The target is a putative guanine nucleotide exchange factor, MSS4-like, from the shrimp genus Penaeus.

Target sequence: MADTNCLVREGQNSCVVKCIHCESRVLSPQSATFLSQSHALPTPTQPKDQPSPNTEDLGEWWVVDDMFTFDNIGFSHTVGSTKYLVCADCERGPVGWHDNTTKKSYVALARVKHT

Starting binder, the first baseline: QNIIREILEELDDYEIRIKKFEDGHFLIIFKRDEEAERIVLEILRKFGVEIEIEYKGDYIIFILKNISFFAN

In silico complex, binder last:
Amino acid sequence: MADTNCLVREGQNSCVVKCIHCESRVLSPQSATFLSQSHALPTPTQPKDQPSPNTEDLGEWWVVDDMFTFDNIGFSHTVGSTKYLVCADCERGPVGWHDNTTKKSYVALARVKHT
Amino acid sequence: QNIIREILEELDDYEIRIKKFEDGHFLIIFKRDEEAERIVLEILRKFGVEIEIEYKGDYIIFILKNISFFAN
């Protein structure tokens, strides 16, 4: 079983980060910084008739400071001070979130594939 | 200075997809919308970026060329 230590090298992602569903490349190796921090992210499937999304607390993130760092990424419309990240090719997600205040993006390790 | 950040800030109500290629060109992709297209064009002209425009289904694709976006 691979754990987070195998995925992090000198504070950065050691592997390519890809969409789980279509394998679109999201991040190249050594392009994002690891962060251990609890943050709620909407679940991938939301009932259409709910006024607010179901969320899941996730604890491990790839932090991206410069949006040009992404290889392929999609951004949702703004919700509060946040945009959600989705796959640029298959549109599935959210795989992370973007903070409109700090301009940082956070890709959830649990929502992506590492290769 | 950062074109992508400005586009994201001005297009709060829109979904945007971004694709980067190894030769340095960049795609900005969203569903066609007259207002969103106007906003993006104004931003791209402000930064003086060489662009091409393609259409695919319901989407408009802005192709940004010759952008240096890494200090490495």

All the structures here, and every gain, loss or absence of change, are computed estimates, not laboratory measurements.

What happens to the starting design with D12L/Y14T/F69L, two swaps in the loop after helix 1 and one near the binder's C-terminal end? This mutant is predicted to destabilize the complex, so the baseline stays. Binder Asp12 pairs backbone to backbone with the target's Thr78, and its side chain also hydrogen-bonds to that residue; Leu12 keeps the pairing and the packing, but its other hydrogen bond now comes from its backbone. Thr14 gains a backbone hydrogen bond to target Lys83, where Tyr14 made only slight contact. Phe69 rests on target Phe68, and Leu69 loses that contact. Losing an aromatic partner and a polar side chain may both cost something, but the three swaps cannot be separated.

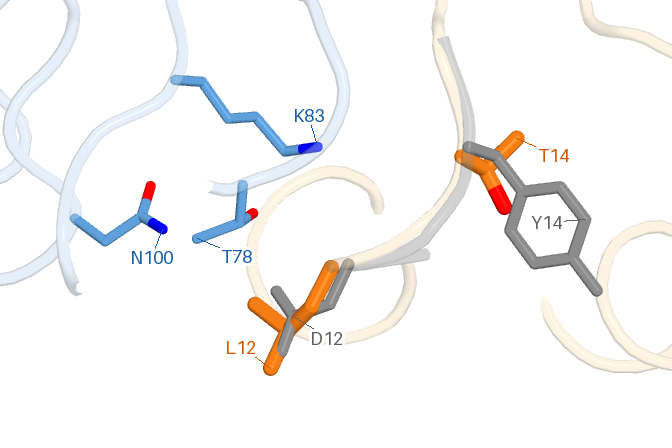
Close-up of D12L and Y14T with target residues Thr78, Lys83 and Asn100; the old side chains are gray, the new ones orange and the target blue. Each close-up shows one of several predicted models, with close polar atoms joined by dashes; the text goes by what most predictions agree on, which may be fewer bonds.

Does K19R/F69I, which pairs a strand 1 swap with another at position 69, do any better? No: it too is predicted to destabilize the complex, and it is set aside. Arg19 keeps the positive charge, the salt bridge with target Asp89 and the packing against target Asn72, but loses lysine's hydrogen bond to Asn72. Ile69, like Leu69 before it, has no lasting contact with target Phe68. Charge alone may not be enough at position 19, though the swap at 69 could equally be to blame.

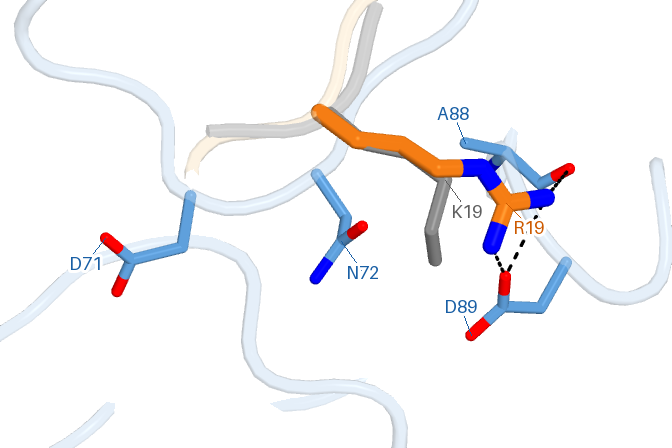
Close-up of K19R with target residues Asp71, Asn72, Ala88 and Asp89.

What if a single residue at the end of strand 1 changes, K20P? The complex is predicted to be strongly destabilized, and the baseline is kept. Lys20 pairs through its backbone with target Asp71, forms a salt bridge with the same residue, and reaches the backbone of target Phe68 with its side chain. With Pro20 the model no longer places the binder reliably, so there are no new contacts to interpret. Proline has no positive charge and fits poorly into paired strands, which probably explains the loss.

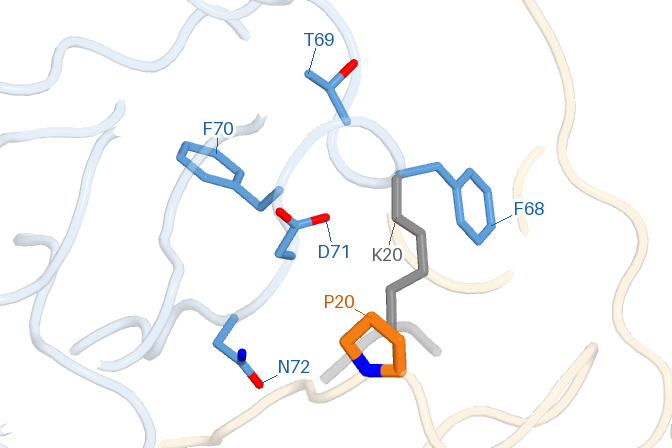
Close-up of K20P with target residues Phe68, Thr69, Phe70, Asp71 and Asn72.

How does the binder respond to two gentle swaps between greasy side chains, I4L in helix 1 and I16V in strand 1? I4L/I16V is predicted to stabilize the complex, and both swaps are carried into a new baseline. Leu4 packs on target Met67 and Phe68 just as Ile4 did, and Val16 keeps the backbone pairing with target Phe75. Elsewhere, Lys19 loses its hydrogen bond to target Asn72, and Phe69 its packing on target Phe68. The contacts therefore don't explain the gain.

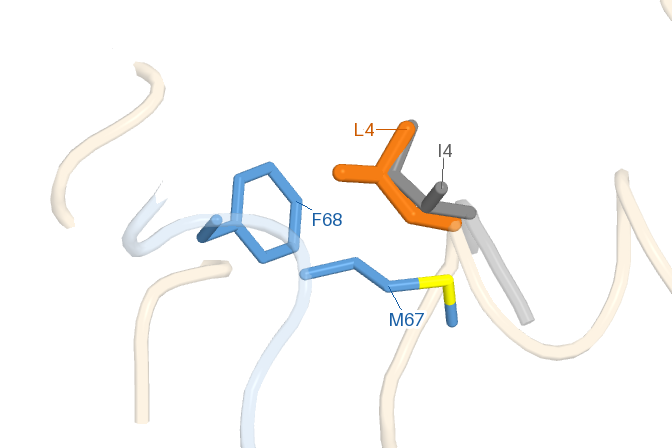
Close-up of I4L with target residues Met67 and Phe68.

Can helix 1 take a charge and a larger ring, as in L4R/L8F? The prediction is a large destabilization of the complex, and neither swap is kept. Arg4 finds a salt bridge with target Asp66 and still packs on Phe68, but gives up Met67. Phe8 holds on to target Met67 and Phe75 and adds Lys83 and His98. Meanwhile binder Asn2 and Ile3 lose their packing on target Phe68. A charged side chain probably suits this greasy patch badly, despite its new salt bridge, but the pair doesn't show how much Phe8 contributes.

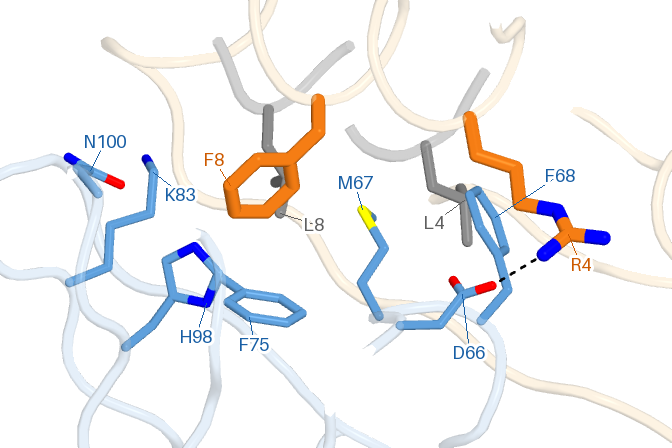
Close-up of L4R and L8F with target residues Asp66, Met67, Phe68, Phe75, Lys83, His98 and Asn100.

What does shortening an acid do in the loop before strand 1, with E15D alone? It is predicted to stabilize the complex, and Asp15 joins the baseline. Glu15 only packs on target Ser76; Asp15 keeps that and adds hydrogen bonds to target His77, both to its backbone and to the residue itself. The charge is the same, so the shorter reach is the likely reason. The gain comes even though Asn2 loses a hydrogen bond to target Asp66 and Glu9 its packing on target Lys103.

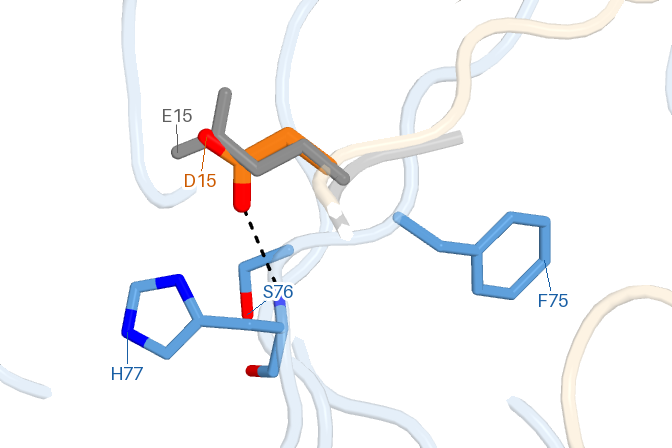
Close-up of E15D with target residues Phe75, Ser76 and His77.

Does the last residue of the binder matter, as tested by N72Q? This mutant is predicted to leave the stability of the complex about unchanged, and the baseline stays. The binder's Asn72 only grazes target Asp66, and Gln72 has no lasting contact at all. Both side chains are polar and uncharged, so a small effect is unsurprising.

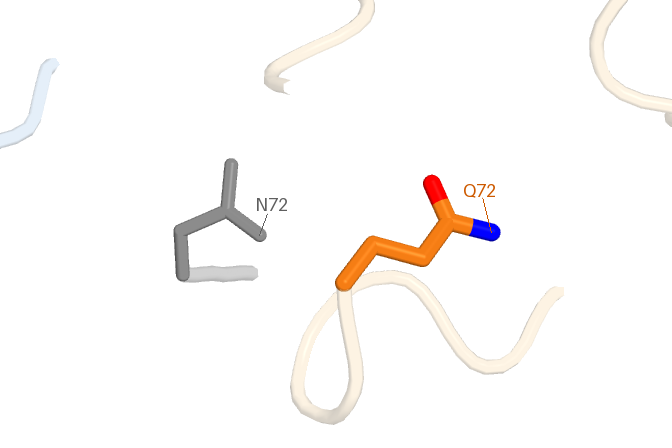
Close-up of N72Q, with the old binder laid onto the new pose and no target residue near enough to be drawn.

What about L8V/F26I/Y59L, which trims side chains in helix 1, strand 2 and strand 4? Together the swaps are predicted to stabilize the complex, and all three enter the baseline. Val8 still packs on target Met67 and Phe75, and now also meets Lys83, with a hydrogen bond from its backbone. Ile26 covers target Phe68 as Phe26 did, while Leu59 loses only a faint touch on target Glu91. Nearby, Leu11 gains a backbone hydrogen bond to Lys83. A smaller side chain at position 8 may let the helix sit closer, but the trio doesn't isolate it.

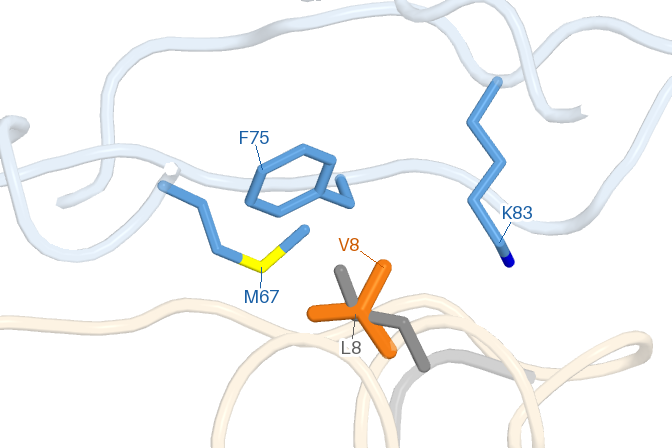
Close-up of L8V with target residues Met67, Phe75 and Lys83.

Is there more to gain from I3V/K31R, at the start of helix 1 and in strand 2? The mutant is predicted neither to stabilize nor to destabilize the complex noticeably, so the baseline holds. Ile3 packs on target Phe68, and the smaller Val3 doesn't. Position 31 has no lasting target contact with either residue. Binder Glu22 picks up a salt bridge with target Arg25, which might offset the lost packing.

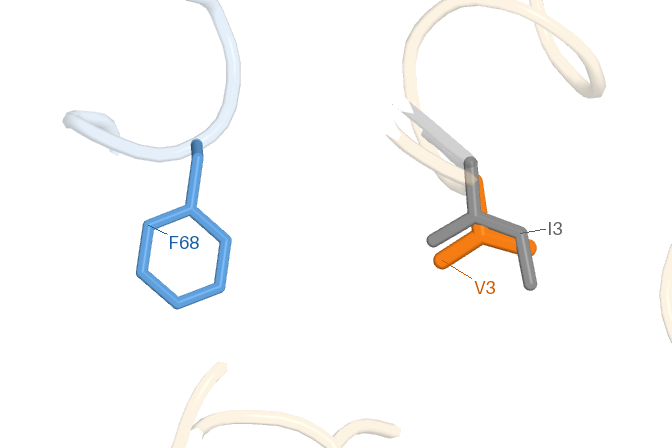
Close-up of I3V with target residue Phe68.

What if strand 1 has a charge reversed and another side chain exchanged, while strand 2 turns more polar, in R17E/K20R/I26T? The complex is predicted to be strongly destabilized, and the baseline is unchanged. Arg17 forms a salt bridge with target Glu91 and hydrogen-bonds to the backbone of target Ala88; Glu17 loses both and puts negative charge near negative charge. Arg20 keeps the pairing with target Asp71 but loses a hydrogen bond to the backbone of Phe70, and Thr26 lets go of target Phe68. The repulsion at Glu91 is a likely contributor, though not an isolated one.

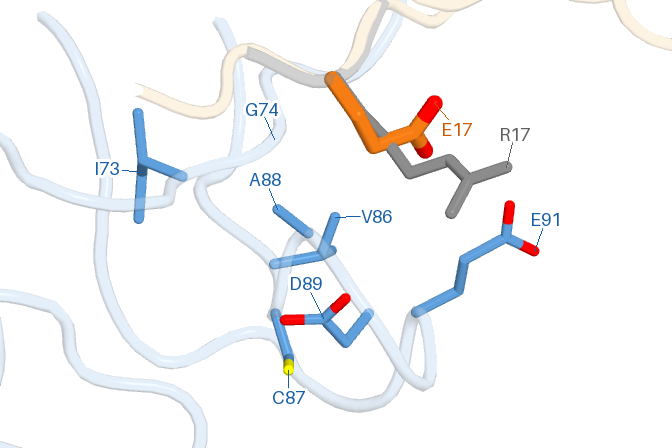
Close-up of R17E with target residues Ile73, Gly74, Val86, Cys87, Ala88, Asp89 and Glu91.

How does the interface take three more polar or charged newcomers, D15H/I18Q/A71E? This mutant, too, is predicted to destabilize the complex by a wide margin, and it is dropped. His15 keeps a hydrogen bond to target His77 but loses the one to its backbone. Gln18 stays paired with target Ile73 and reaches the backbones of Met67 and Phe70, yet gives up its packing on Phe75. Glu71 no longer touches target Phe68. A polar side chain probably fits poorly against Phe75, but the blame is shared among three swaps.

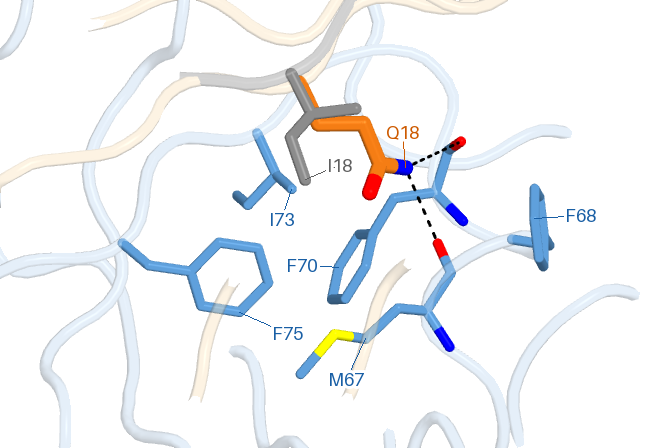
Close-up of I18Q with target residues Met67, Phe68, Phe70, Ile73 and Phe75.

Would a greasy swap at position 18 fare differently, alongside a charge reversal in helix 1, in R5E/I18L? The stability of the complex is predicted to stay about the same, and the baseline stays too. Leu18 keeps both the pairing with target Ile73 and the packing on Phe75, as expected from a side chain of similar size and character. Glu5 still packs on target Met67, but loses Lys103 and comes close to the like-charged Asp66. Why that costs so little isn't clear from the contacts.

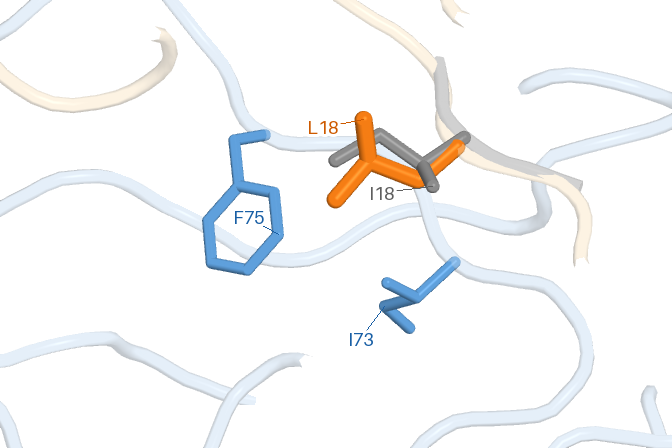
Close-up of I18L with target residues Ile73 and Phe75.

Does D13Y/K31R, in the loop after helix 1 and in strand 2, shift the balance? Hardly: no real change in the stability of the complex is predicted, and the swaps are not adopted. Asp13 and Tyr13 alike make only light contact with target His77. Arg31 comes near target Lys48, which has the same charge, but at the interface's edge this seems to matter little.

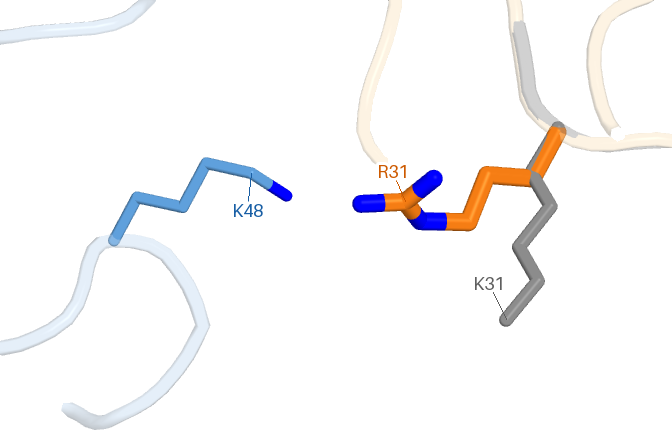
Close-up of K31R with target residue Lys48.

And L4V/D13H/F70Y, spread over helix 1, the loop after it and the C-terminal end? It is predicted to neither stabilize nor destabilize the complex to any clear degree, and the baseline remains. Val4 packs on target Met67 and Phe68 as Leu4 does, so greasy character probably counts for more here than exact shape. His13 touches target His77 as lightly as Asp13, and position 70 has no lasting contact before or after.

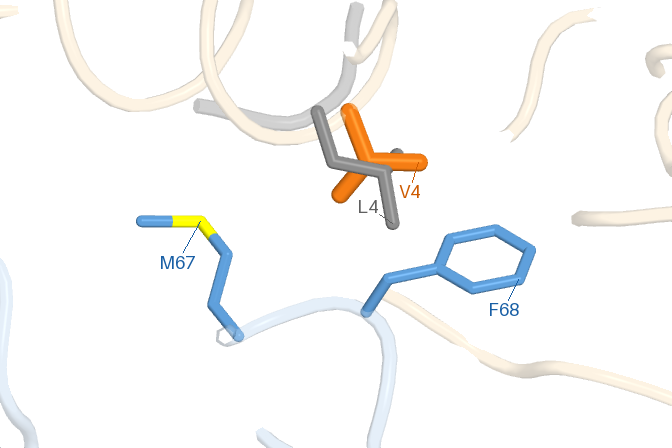
Close-up of L4V with target residues Met67 and Phe68.

Can strand 1 keep its charge at 17 but lose it at 20, in R17K/K20F/A71R? The mutant is predicted to destabilize the complex, and the baseline stands. Lys17 keeps the salt bridge with target Glu91 but not the hydrogen bond to the backbone of Ala88. Phe20 stays paired with target Asp71 and packs on Phe68 and Phe70, but loses lysine's hydrogen bonds to their backbones. Arg71 still rests on Phe68. The lost polar contacts may outweigh the added aromatic packing, though no single swap can be held responsible.

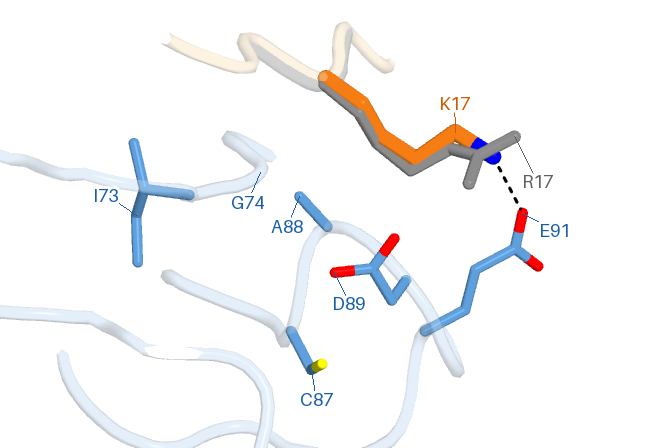
Close-up of R17K with target residues Ile73, Gly74, Cys87, Ala88, Asp89 and Glu91.

Finally, what do K31R/I60V do, in strands 2 and 4? They are predicted to leave the complex about as stable as before, and the baseline is retained. Neither position has a lasting target contact with the old residue or the new one, and both swaps are conservative.

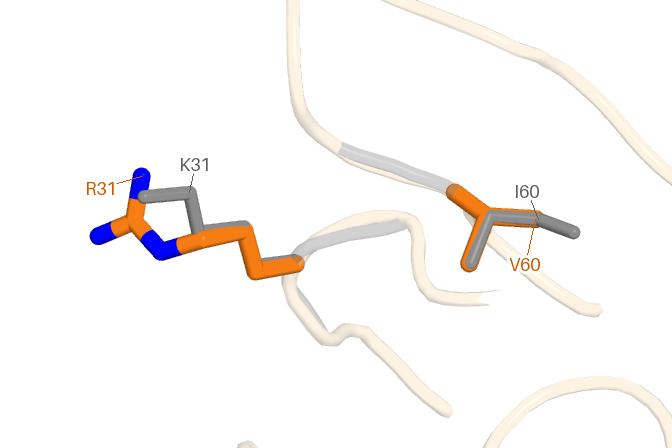
Close-up of K31R and I60V, with no target residue near enough to be drawn.

Which design comes out best, then? It is the baseline carrying I4L/L8V/E15D/I16V/F26I/Y59L, and its complex is predicted to be far more stable than that of the starting design.

Best design: QNILREIVEELDDYDVRIKKFEDGHILIIFKRDEEAERIVLEILRKFGVEIEIEYKGDLIIFILKNISFFAN

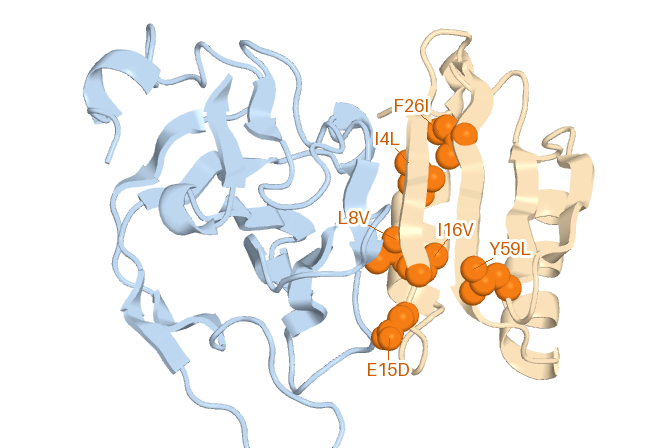
The whole final complex, with the target pale blue, the binder pale orange and the side chains that differ from the start shown as orange spheres.

What does this target want from a binder? The predictions favor a strand, binder residues 16 to 20, paired with target residues 71 to 75. Within it, position 18 suits Ile or Leu against target Phe75, while Gln appears only in a losing mix. Position 17 favors Arg, facing target Glu91; Glu and Lys both occur in losing combinations. Position 20 favors Lys near target Asp71. Proline there is clearly unfavorable on its own, while Arg and Phe are tested only in company. Lys19, facing target Asp89, is best left alone, though its one swap is not isolated.

Beside the strand, positions 4 and 8 want greasy side chains over target Met67, Phe68 and Phe75: Leu and Val both serve at 4, and Val sits at 8 in the best design. Arg at 4 is a risk, seen only together with Phe8. Ile26 helps cover Phe68. At position 15, Asp is favored over Glu, and this is the one gain traced to a single swap. Positions 13, 31, 60 and 72 seem forgiving, so they offer little to gain, at least with the swaps tried here.